Designing a minibinder against UPF0262 protein Pden_1958

The target was the UPF0262 protein Pden_1958, or possibly one domain of it. Its site was a mostly helical surface where hydrophobic side chains lay among acidic and basic ones.

Target sequence: MSQSANRLCRIDIDDSALPPPSPEIEQDRRVAVFDLLEDNSFTLPGREGQDVPPGPYALALAVREKRLVFDIATESGSKVAEFHLSLGPFRQTVKDYFQICTSYFDAVKRLPPAQIEAIDMARRGIHNEGARTLQERLEGKAEVDIDTARRLFTLICALVPG

Starting binder, 79 residues: PPSAEKIRAIAALLRRLRQRSRGSRAIPRKLEALIRRLERFDASGLADDRSFHSFMSNNYDFIPLDAEDFAEIIEIIRQ

Structure prediction before any mutation:
Amino acid sequence: MSQSANRLCRIDIDDSALPPPSPEIEQDRRVAVFDLLEDNSFTLPGREGQDVPPGPYALALAVREKRLVFDIATESGSKVAEFHLSLGPFRQTVKDYFQICTSYFDAVKRLPPAQIEAIDMARRGIHNEGARTLQERLEGKAEVDIDTARRLFTLICALVPG
Amino acid sequence: PPSAEKIRAIAALLRRLRQRSRGSRAIPRKLEALIRRLERFDASGLADDRSFHSFMSNNYDFIPLDAEDFAEIIEIIRQ
């Protein structure tokens, strides 16, 4: 109760349309959900003078027909909103993020810290690009701060087939 | 050391950075928040070698680390 009501308090993944995840991918999703729920900003816009039910909100997130489906309810389960985002704008950044994360994990095992730092800076740049793309695509649908967008982008990466 | 030991070692490093960061309230608050996230992540039982790197990546962007501190973090992670 000490946090802003403009936040997500629960995230459920509807993966019924996806192949069963490997144990590694399942873990990535659980960690991303955990990290996002620790602290986040999620604000729904009002519509034409209508009040938005107060948060916090429960999110059901699914991938369907190359779109992200955001199904948003109150904490008690009352439907508040549903919107979709096309995955097309994210596809290259998701691919680039997988590639740079692979390079980072390999580098941590065998390179001097200065070279790892350079790869980590590149990884941060790609991650922030994905987060800002997400903020742009959410315009008019939901407002999230950059930290929330980064963590939500990480979750999206764990949902999208590589 | 196992991922839980790595988390505790990094939390100890962050506490030392917090002690050194007198005169700027923003830096100590960010460090406190990160330490809490690390400790809750450890307590969650979710940490393994794969997920530890992702978690750290998502959470270090907000803290300026000089090259010596970054190198120390890398040496902890690589063990």

The structures here were modeled, so every effect on binding is a prediction rather than a measurement. Each variant was built on and compared with the reference, the best design so far. Substitutions always refer to the binder, and the residues they touched belong to the target.

The first variant changed phenylalanine 41 to glutamine and histidine 53 to tyrosine. Phe41 in helix 2 had rested on Val31 and Phe34, and His53 in helix 3 on Phe105. The pair was predicted to impair binding severely. No reliable pose emerged. A polar amide may have suited the hydrophobic patch poorly, though either substitution could have been responsible.

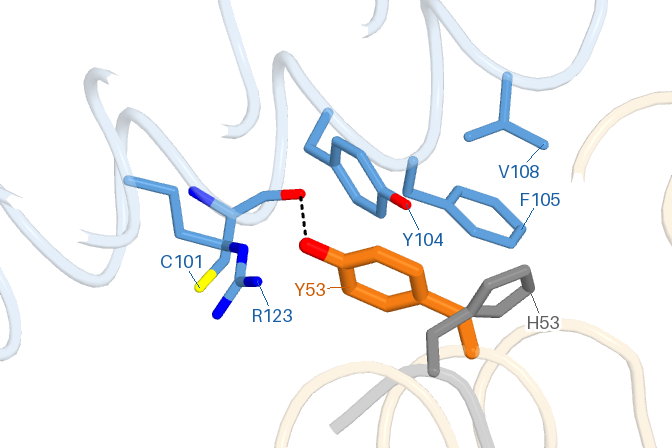
Histidine 53 to tyrosine near target Tyr104, Phe105 and Val108, with the old side chain gray, the new one orange and target residues blue. The close-ups each come from a single predicted structure, whose polar contacts are dashed; the description keeps to bonds found in a majority of the models.

Next came arginine 37 to histidine and phenylalanine 41 to leucine, both in helix 2. Arg37 had formed a salt bridge with Asp35, close to the like-charged Arg151, while Phe41 covered Val31 and Phe34. These were predicted to be tolerated. His37 hydrogen-bonded to Asp35 and leaned on Phe34 and Glu38, and Leu41 still reached Phe34, so a smaller hydrophobe apparently sufficed.

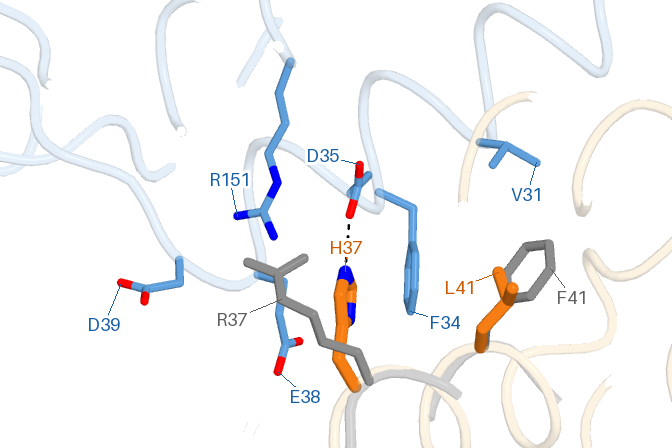
Arginine 37 to histidine and phenylalanine 41 to leucine, with target Val31, Phe34, Asp35 and Glu38.

In helix 3, serine 54 to isoleucine accompanied aspartate 61 to glutamate. Ser54 had grazed Phe105, and Asp61 had paired with Arg123, Arg124 and Arg150. Predicted affinity hardly moved. Ile54 lay against Asp28, while Glu61 kept salt bridges to Arg123 and Arg150 and hydrogen-bonded to His127. Either acid seemed to suit this basic cluster.

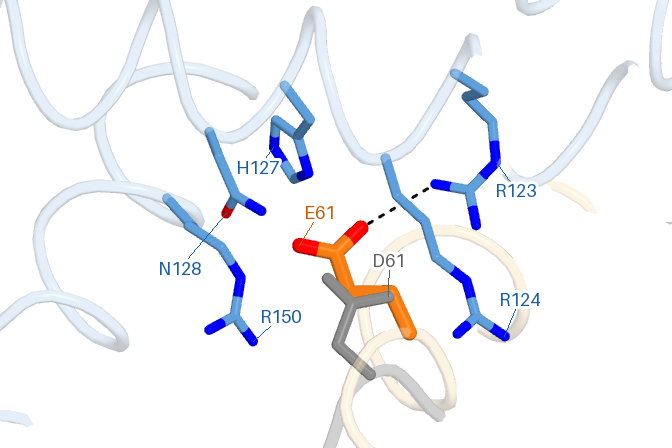
Aspartate 61 to glutamate beside target Arg123, Arg124, His127 and Arg150.

Another helix 3 variant changed serine 51 to glutamate and serine 57 to methionine. The serines had touched Val31 and Arg123, respectively. The combination was predicted to improve binding and became the reference. Glu51 formed a salt bridge with Arg30, and Met57 reached Cys101, Tyr104 and Phe105 while retaining Arg123. Both charge pairing and greater hydrophobic burial may have contributed.

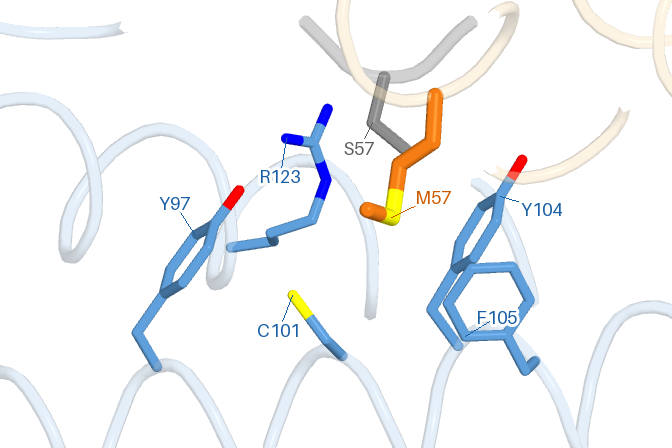
Serine 57 to methionine among target Cys101, Tyr104, Phe105 and Arg123.

Serine 44 to valine was then combined with tyrosine 60 to arginine. Ser44 in helix 2 had contacted Phe34, and Tyr60 in helix 3 had hydrogen-bonded to Tyr104 and Asp120. Predicted affinity decreased. Val44 stayed on Phe34, while Arg60 paired with Asp120 but lost Tyr104 and approached Arg124, where repulsion may have offset the salt bridge.

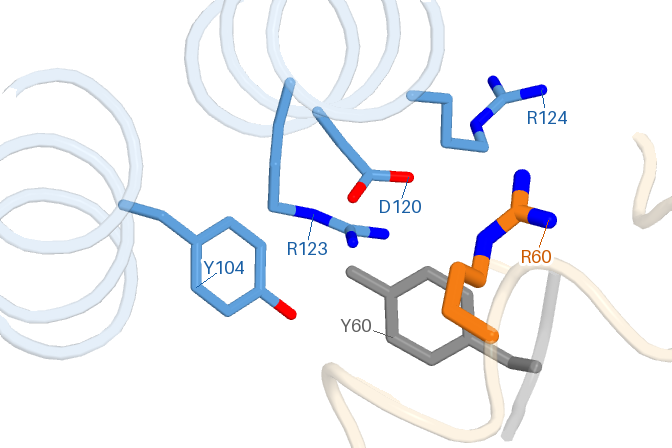
Tyrosine 60 to arginine near target Tyr104, Asp120 and Arg124.

The next variant combined arginine 40 to glutamine, methionine 57 to tryptophan, isoleucine 74 to lysine and glutamate 75 to proline. Arg40 had paired with Glu38, and Met57 had nestled by Tyr104 and Phe105. In helix 4, Ile74 had touched Pro113 and Ile116, and Glu75 had brushed Pro113. The set was predicted to be highly damaging, and the model could not place the binder confidently. A lost salt bridge, crowding, a buried charge and a proline-distorted helix were all plausible causes.

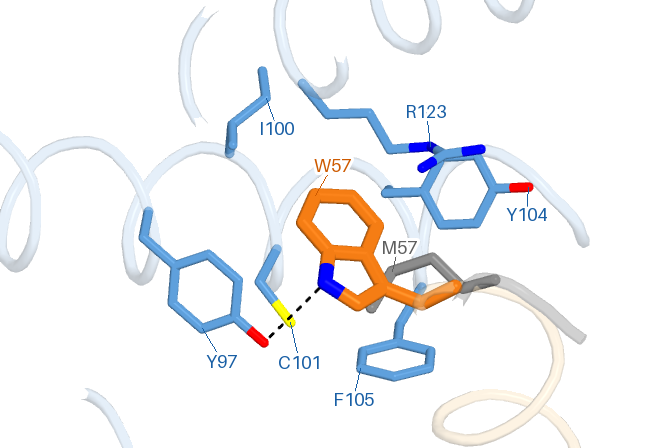
Methionine 57 to tryptophan with target Cys101, Tyr104, Phe105 and Arg123.

Phenylalanine 41 to tryptophan came with alanine 67 to lysine. Phe41 had lain on Phe34, and Ala67 in helix 4 had scarcely reached Glu117. Together they were predicted to destabilize the complex greatly. Lys67 gained a salt bridge to Glu117, but Trp41 made no lasting contact and the binder's Phe55 lost Phe34. The larger ring may have fitted poorly.

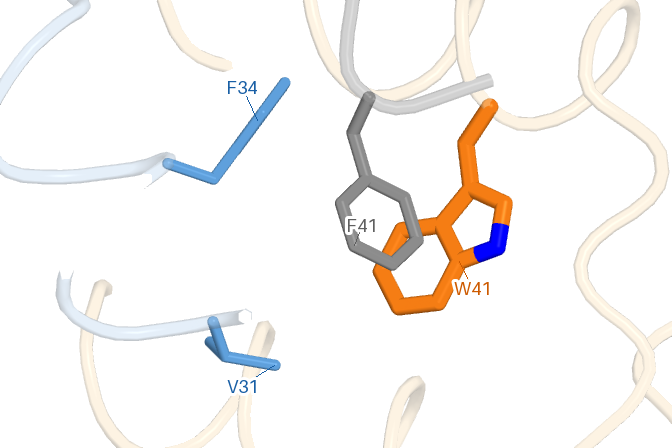
Phenylalanine 41 to tryptophan beside target Val31 and Phe34.

Aspartate 61 to glutamate returned, now with arginine 78 to leucine. Asp61 had faced the arginine cluster, and Arg78 in helix 4 had hydrogen-bonded to the backbone of Val108 and Leu111. The changes were expected neither to help nor to hurt. Glu61 again reached His127, and Leu78 only leaned on Val108, suggesting that those backbone bonds were dispensable.

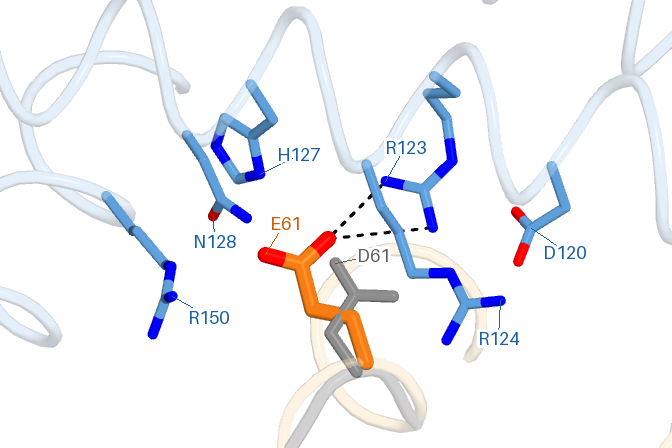
Aspartate 61 to glutamate with target Arg123, Arg124, His127 and Arg150.

A broader variant introduced arginine 37 to lysine, leucine 46 to glycine, aspartate 48 to asparagine and phenylalanine 62 to lysine. Arg37 had paired with Asp35. In the loop, Leu46 had touched Arg30 and Phe34, and Asp48 had bonded to Gln27. Phe62 in helix 3 had covered Asp147, Arg150 and Arg151. Predicted affinity stayed about level. Lys37 preserved the salt bridge, but the loop residues largely let go and Lys62 sat near the like-charged Arg151. Small gains, such as the binder's Phe41 regaining Val31, may have compensated.

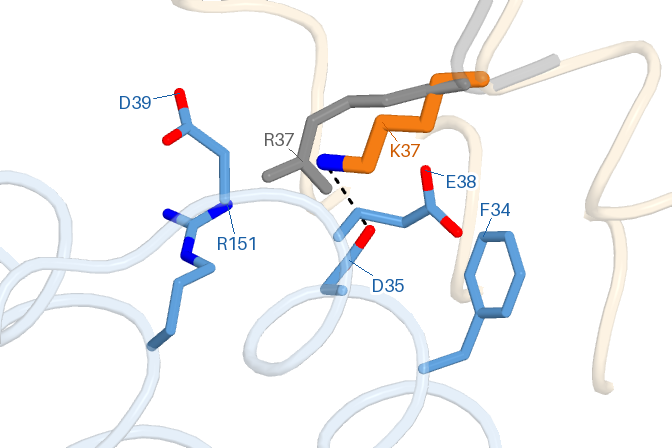
Arginine 37 to lysine near target Phe34, Asp35, Glu38 and Arg151.

Arginine 37 to valine was tried with phenylalanine 70 to tryptophan. Arg37 had engaged Asp35, and Phe70 in helix 4 had rested on Ile116, Glu117 and Asp120. This was expected to hurt binding badly. Val37 lost Asp35. Trp70 kept its neighbors and bonded to the Pro113 backbone, but the binder's Tyr60 lost its hydrogen bond to Asp120, perhaps because the bulkier ring shifted the fit.

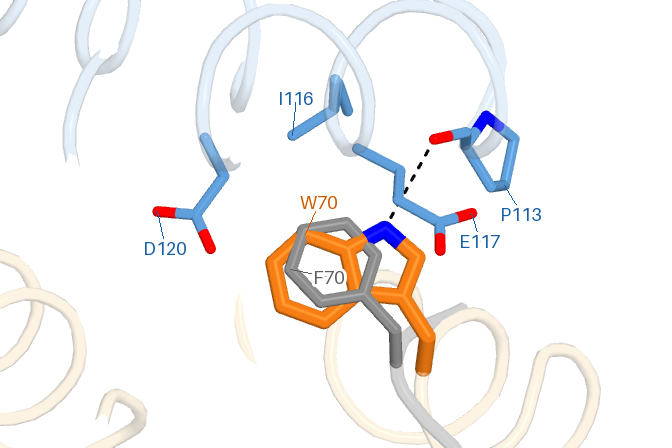
Phenylalanine 70 to tryptophan against target Pro113, Ile116, Glu117 and Asp120.

Leucine 46 to glycine, aspartate 61 to glutamate and phenylalanine 62 to lysine were next joined by arginine 50 to tyrosine. Leu46 had touched Arg30 and Phe34, Asp61 and Phe62 had faced the basic cluster, and Arg50 in helix 3 had paired with Asp28. Predicted affinity decreased sharply. Gly46 lost contact, Tyr50 hydrogen-bonded to Asp28, Glu61 paired with Arg123 and Arg151, and Lys62 with Asp35. These contacts did not explain the drop, and the substitutions at 46, 61 and 62 had all appeared in tolerated variants.

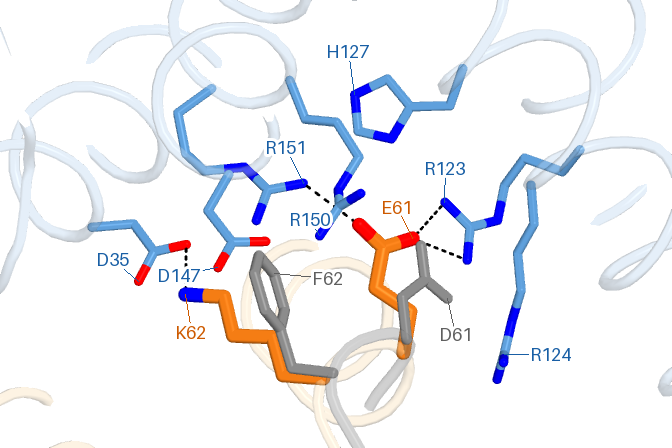
Aspartate 61 to glutamate and phenylalanine 62 to lysine, with target Asp35, Arg123, Asp147 and Arg151.

Leucine 46 to aspartate and phenylalanine 70 to glutamate followed. Leu46 had lain against Arg30 and Phe34, and Phe70 against Ile116, Glu117 and Asp120. The pair was predicted to be severely damaging and gave no dependable pose. Glu70 would have faced acidic neighbors, making repulsion a reasonable suspect.

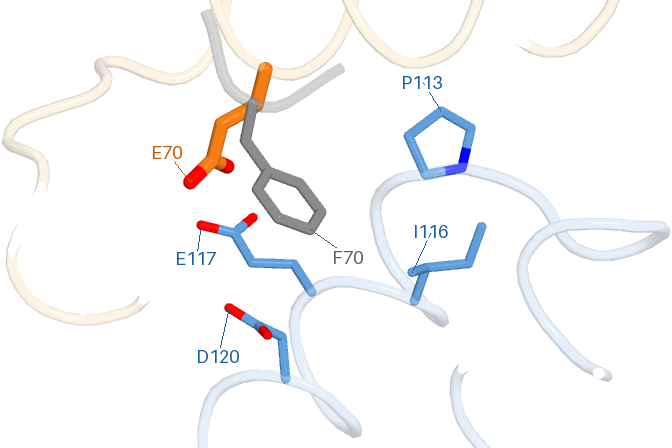
Phenylalanine 70 to glutamate, overlaid on the reference pose, near target Ile116, Glu117 and Asp120.

Another variant combined alanine 26 to glutamate, leucine 46 to phenylalanine, arginine 50 to tyrosine and serine 54 to valine. Ala26 in helix 2 had no steady partner, Leu46 had touched Arg30 and Phe34, Arg50 had paired with Asp28, and Ser54 had touched Val31. The set was predicted to be advantageous and became the reference. Glu26 and Phe46 stayed off the target. Tyr50 lay along Glu24, Gln27 and Phe105 and hydrogen-bonded to Asp28, while Val54 spanned Val31 and Phe105. Better hydrophobic packing was a plausible reason, but Tyr50 had also appeared in a much poorer variant, and no substitution could be credited alone.

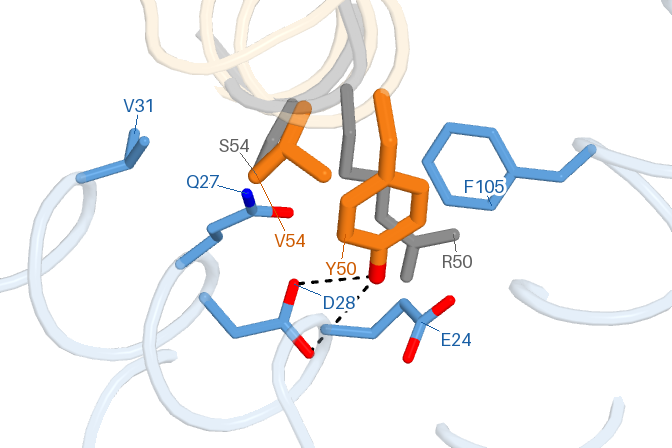
Arginine 50 to tyrosine and serine 54 to valine, with target Glu24, Gln27, Asp28, Val31 and Phe105.

Glycine 45 to tyrosine, phenylalanine 55 to tyrosine, alanine 67 to lysine and arginine 78 to glutamate came next. The loop's Gly45 had bonded to Arg30 through its backbone, and Phe55 in helix 3 had covered Val31 and Phe34. Ala67 had skimmed Glu117, and Arg78 had held the Val108 and Leu111 backbone. They were predicted to impair binding drastically, leaving the pose uncertain. Loop strain or a buried hydroxyl might have contributed, as might Lys67, present in an earlier poor variant.

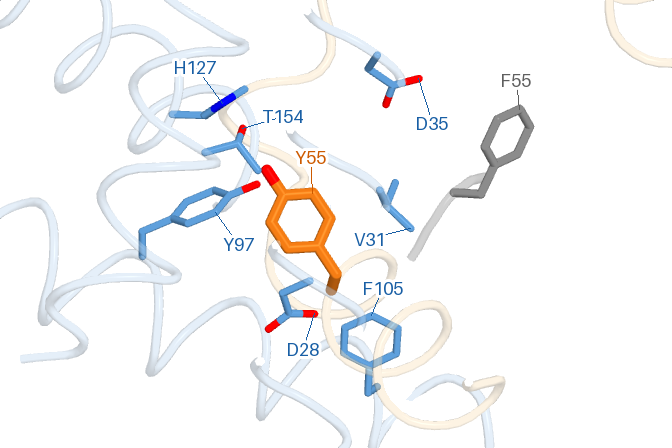
Phenylalanine 55 to tyrosine, overlaid on the reference pose, near target Val31, Asp35, Tyr97 and Phe105.

Phenylalanine 46 to glycine was paired with tyrosine 60 to arginine. Phe46 had no steady partner, whereas Tyr60 had bonded to Tyr104 and Asp120. The result was predicted to destabilize the complex strongly. Arg60 again paired with Asp120 beside Arg124, and the binder's Phe41 lost Arg30 and Val31. Both Arg60 variants fared poorly, which suggested a preference for tyrosine, though a more flexible loop could also have mattered here.

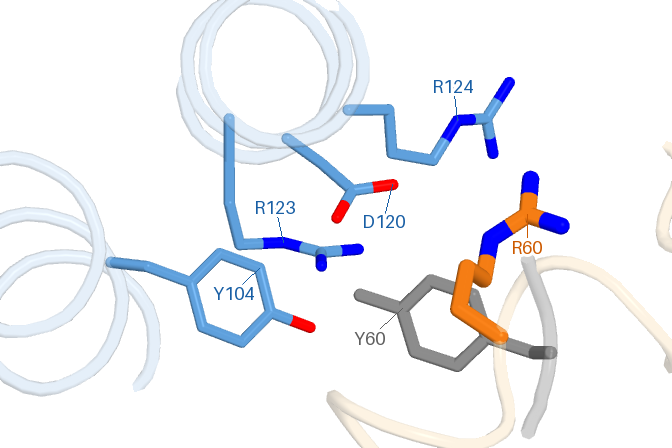
Tyrosine 60 to arginine with target Tyr104, Asp120, Arg123 and Arg124.

The best design overall carried Glu26, Phe46, Tyr50, Glu51, Val54 and Met57. It had a confidently modeled interface and was predicted to bind far better than the start.

Final binder: PPSAEKIRAIAALLRRLRQRSRGSREIPRKLEALIRRLERFDASGFADDYEFHVFMMNNYDFIPLDAEDFAEIIEIIRQ

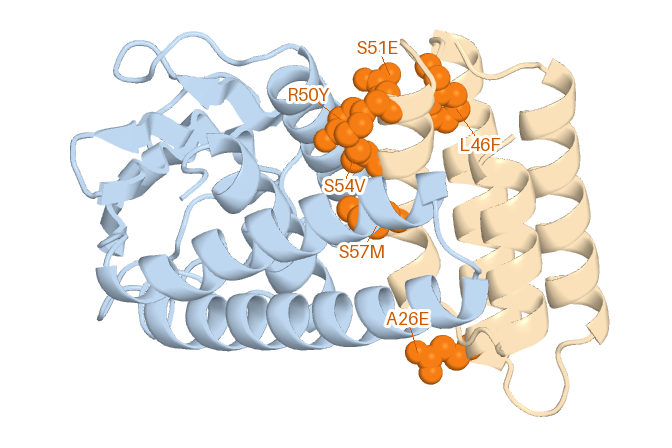
The final complex, with the target pale blue, the binder pale orange and side chains differing from the start as orange spheres.

The predictions favored a hydrophobic center, with binder Phe41, Val54, Phe55 and Met57 covering target Val31, Phe34, Tyr104 and Phe105, and binder Phe70 and Ile74 on target Ile116. Around it they favored binder Tyr50 by target Asp28, Tyr60 bonding to target Tyr104 and Asp120, Arg40 facing target Glu38, and acids at 51 and 61 facing target arginines. Binder positions 37, 46 and 78 accepted some variety. The substitutions to avoid, although none was tested alone, were tryptophan at 41, 57 or 70, polar or charged residues at 41, 70 or 74, arginine at 60 and lysine at 67.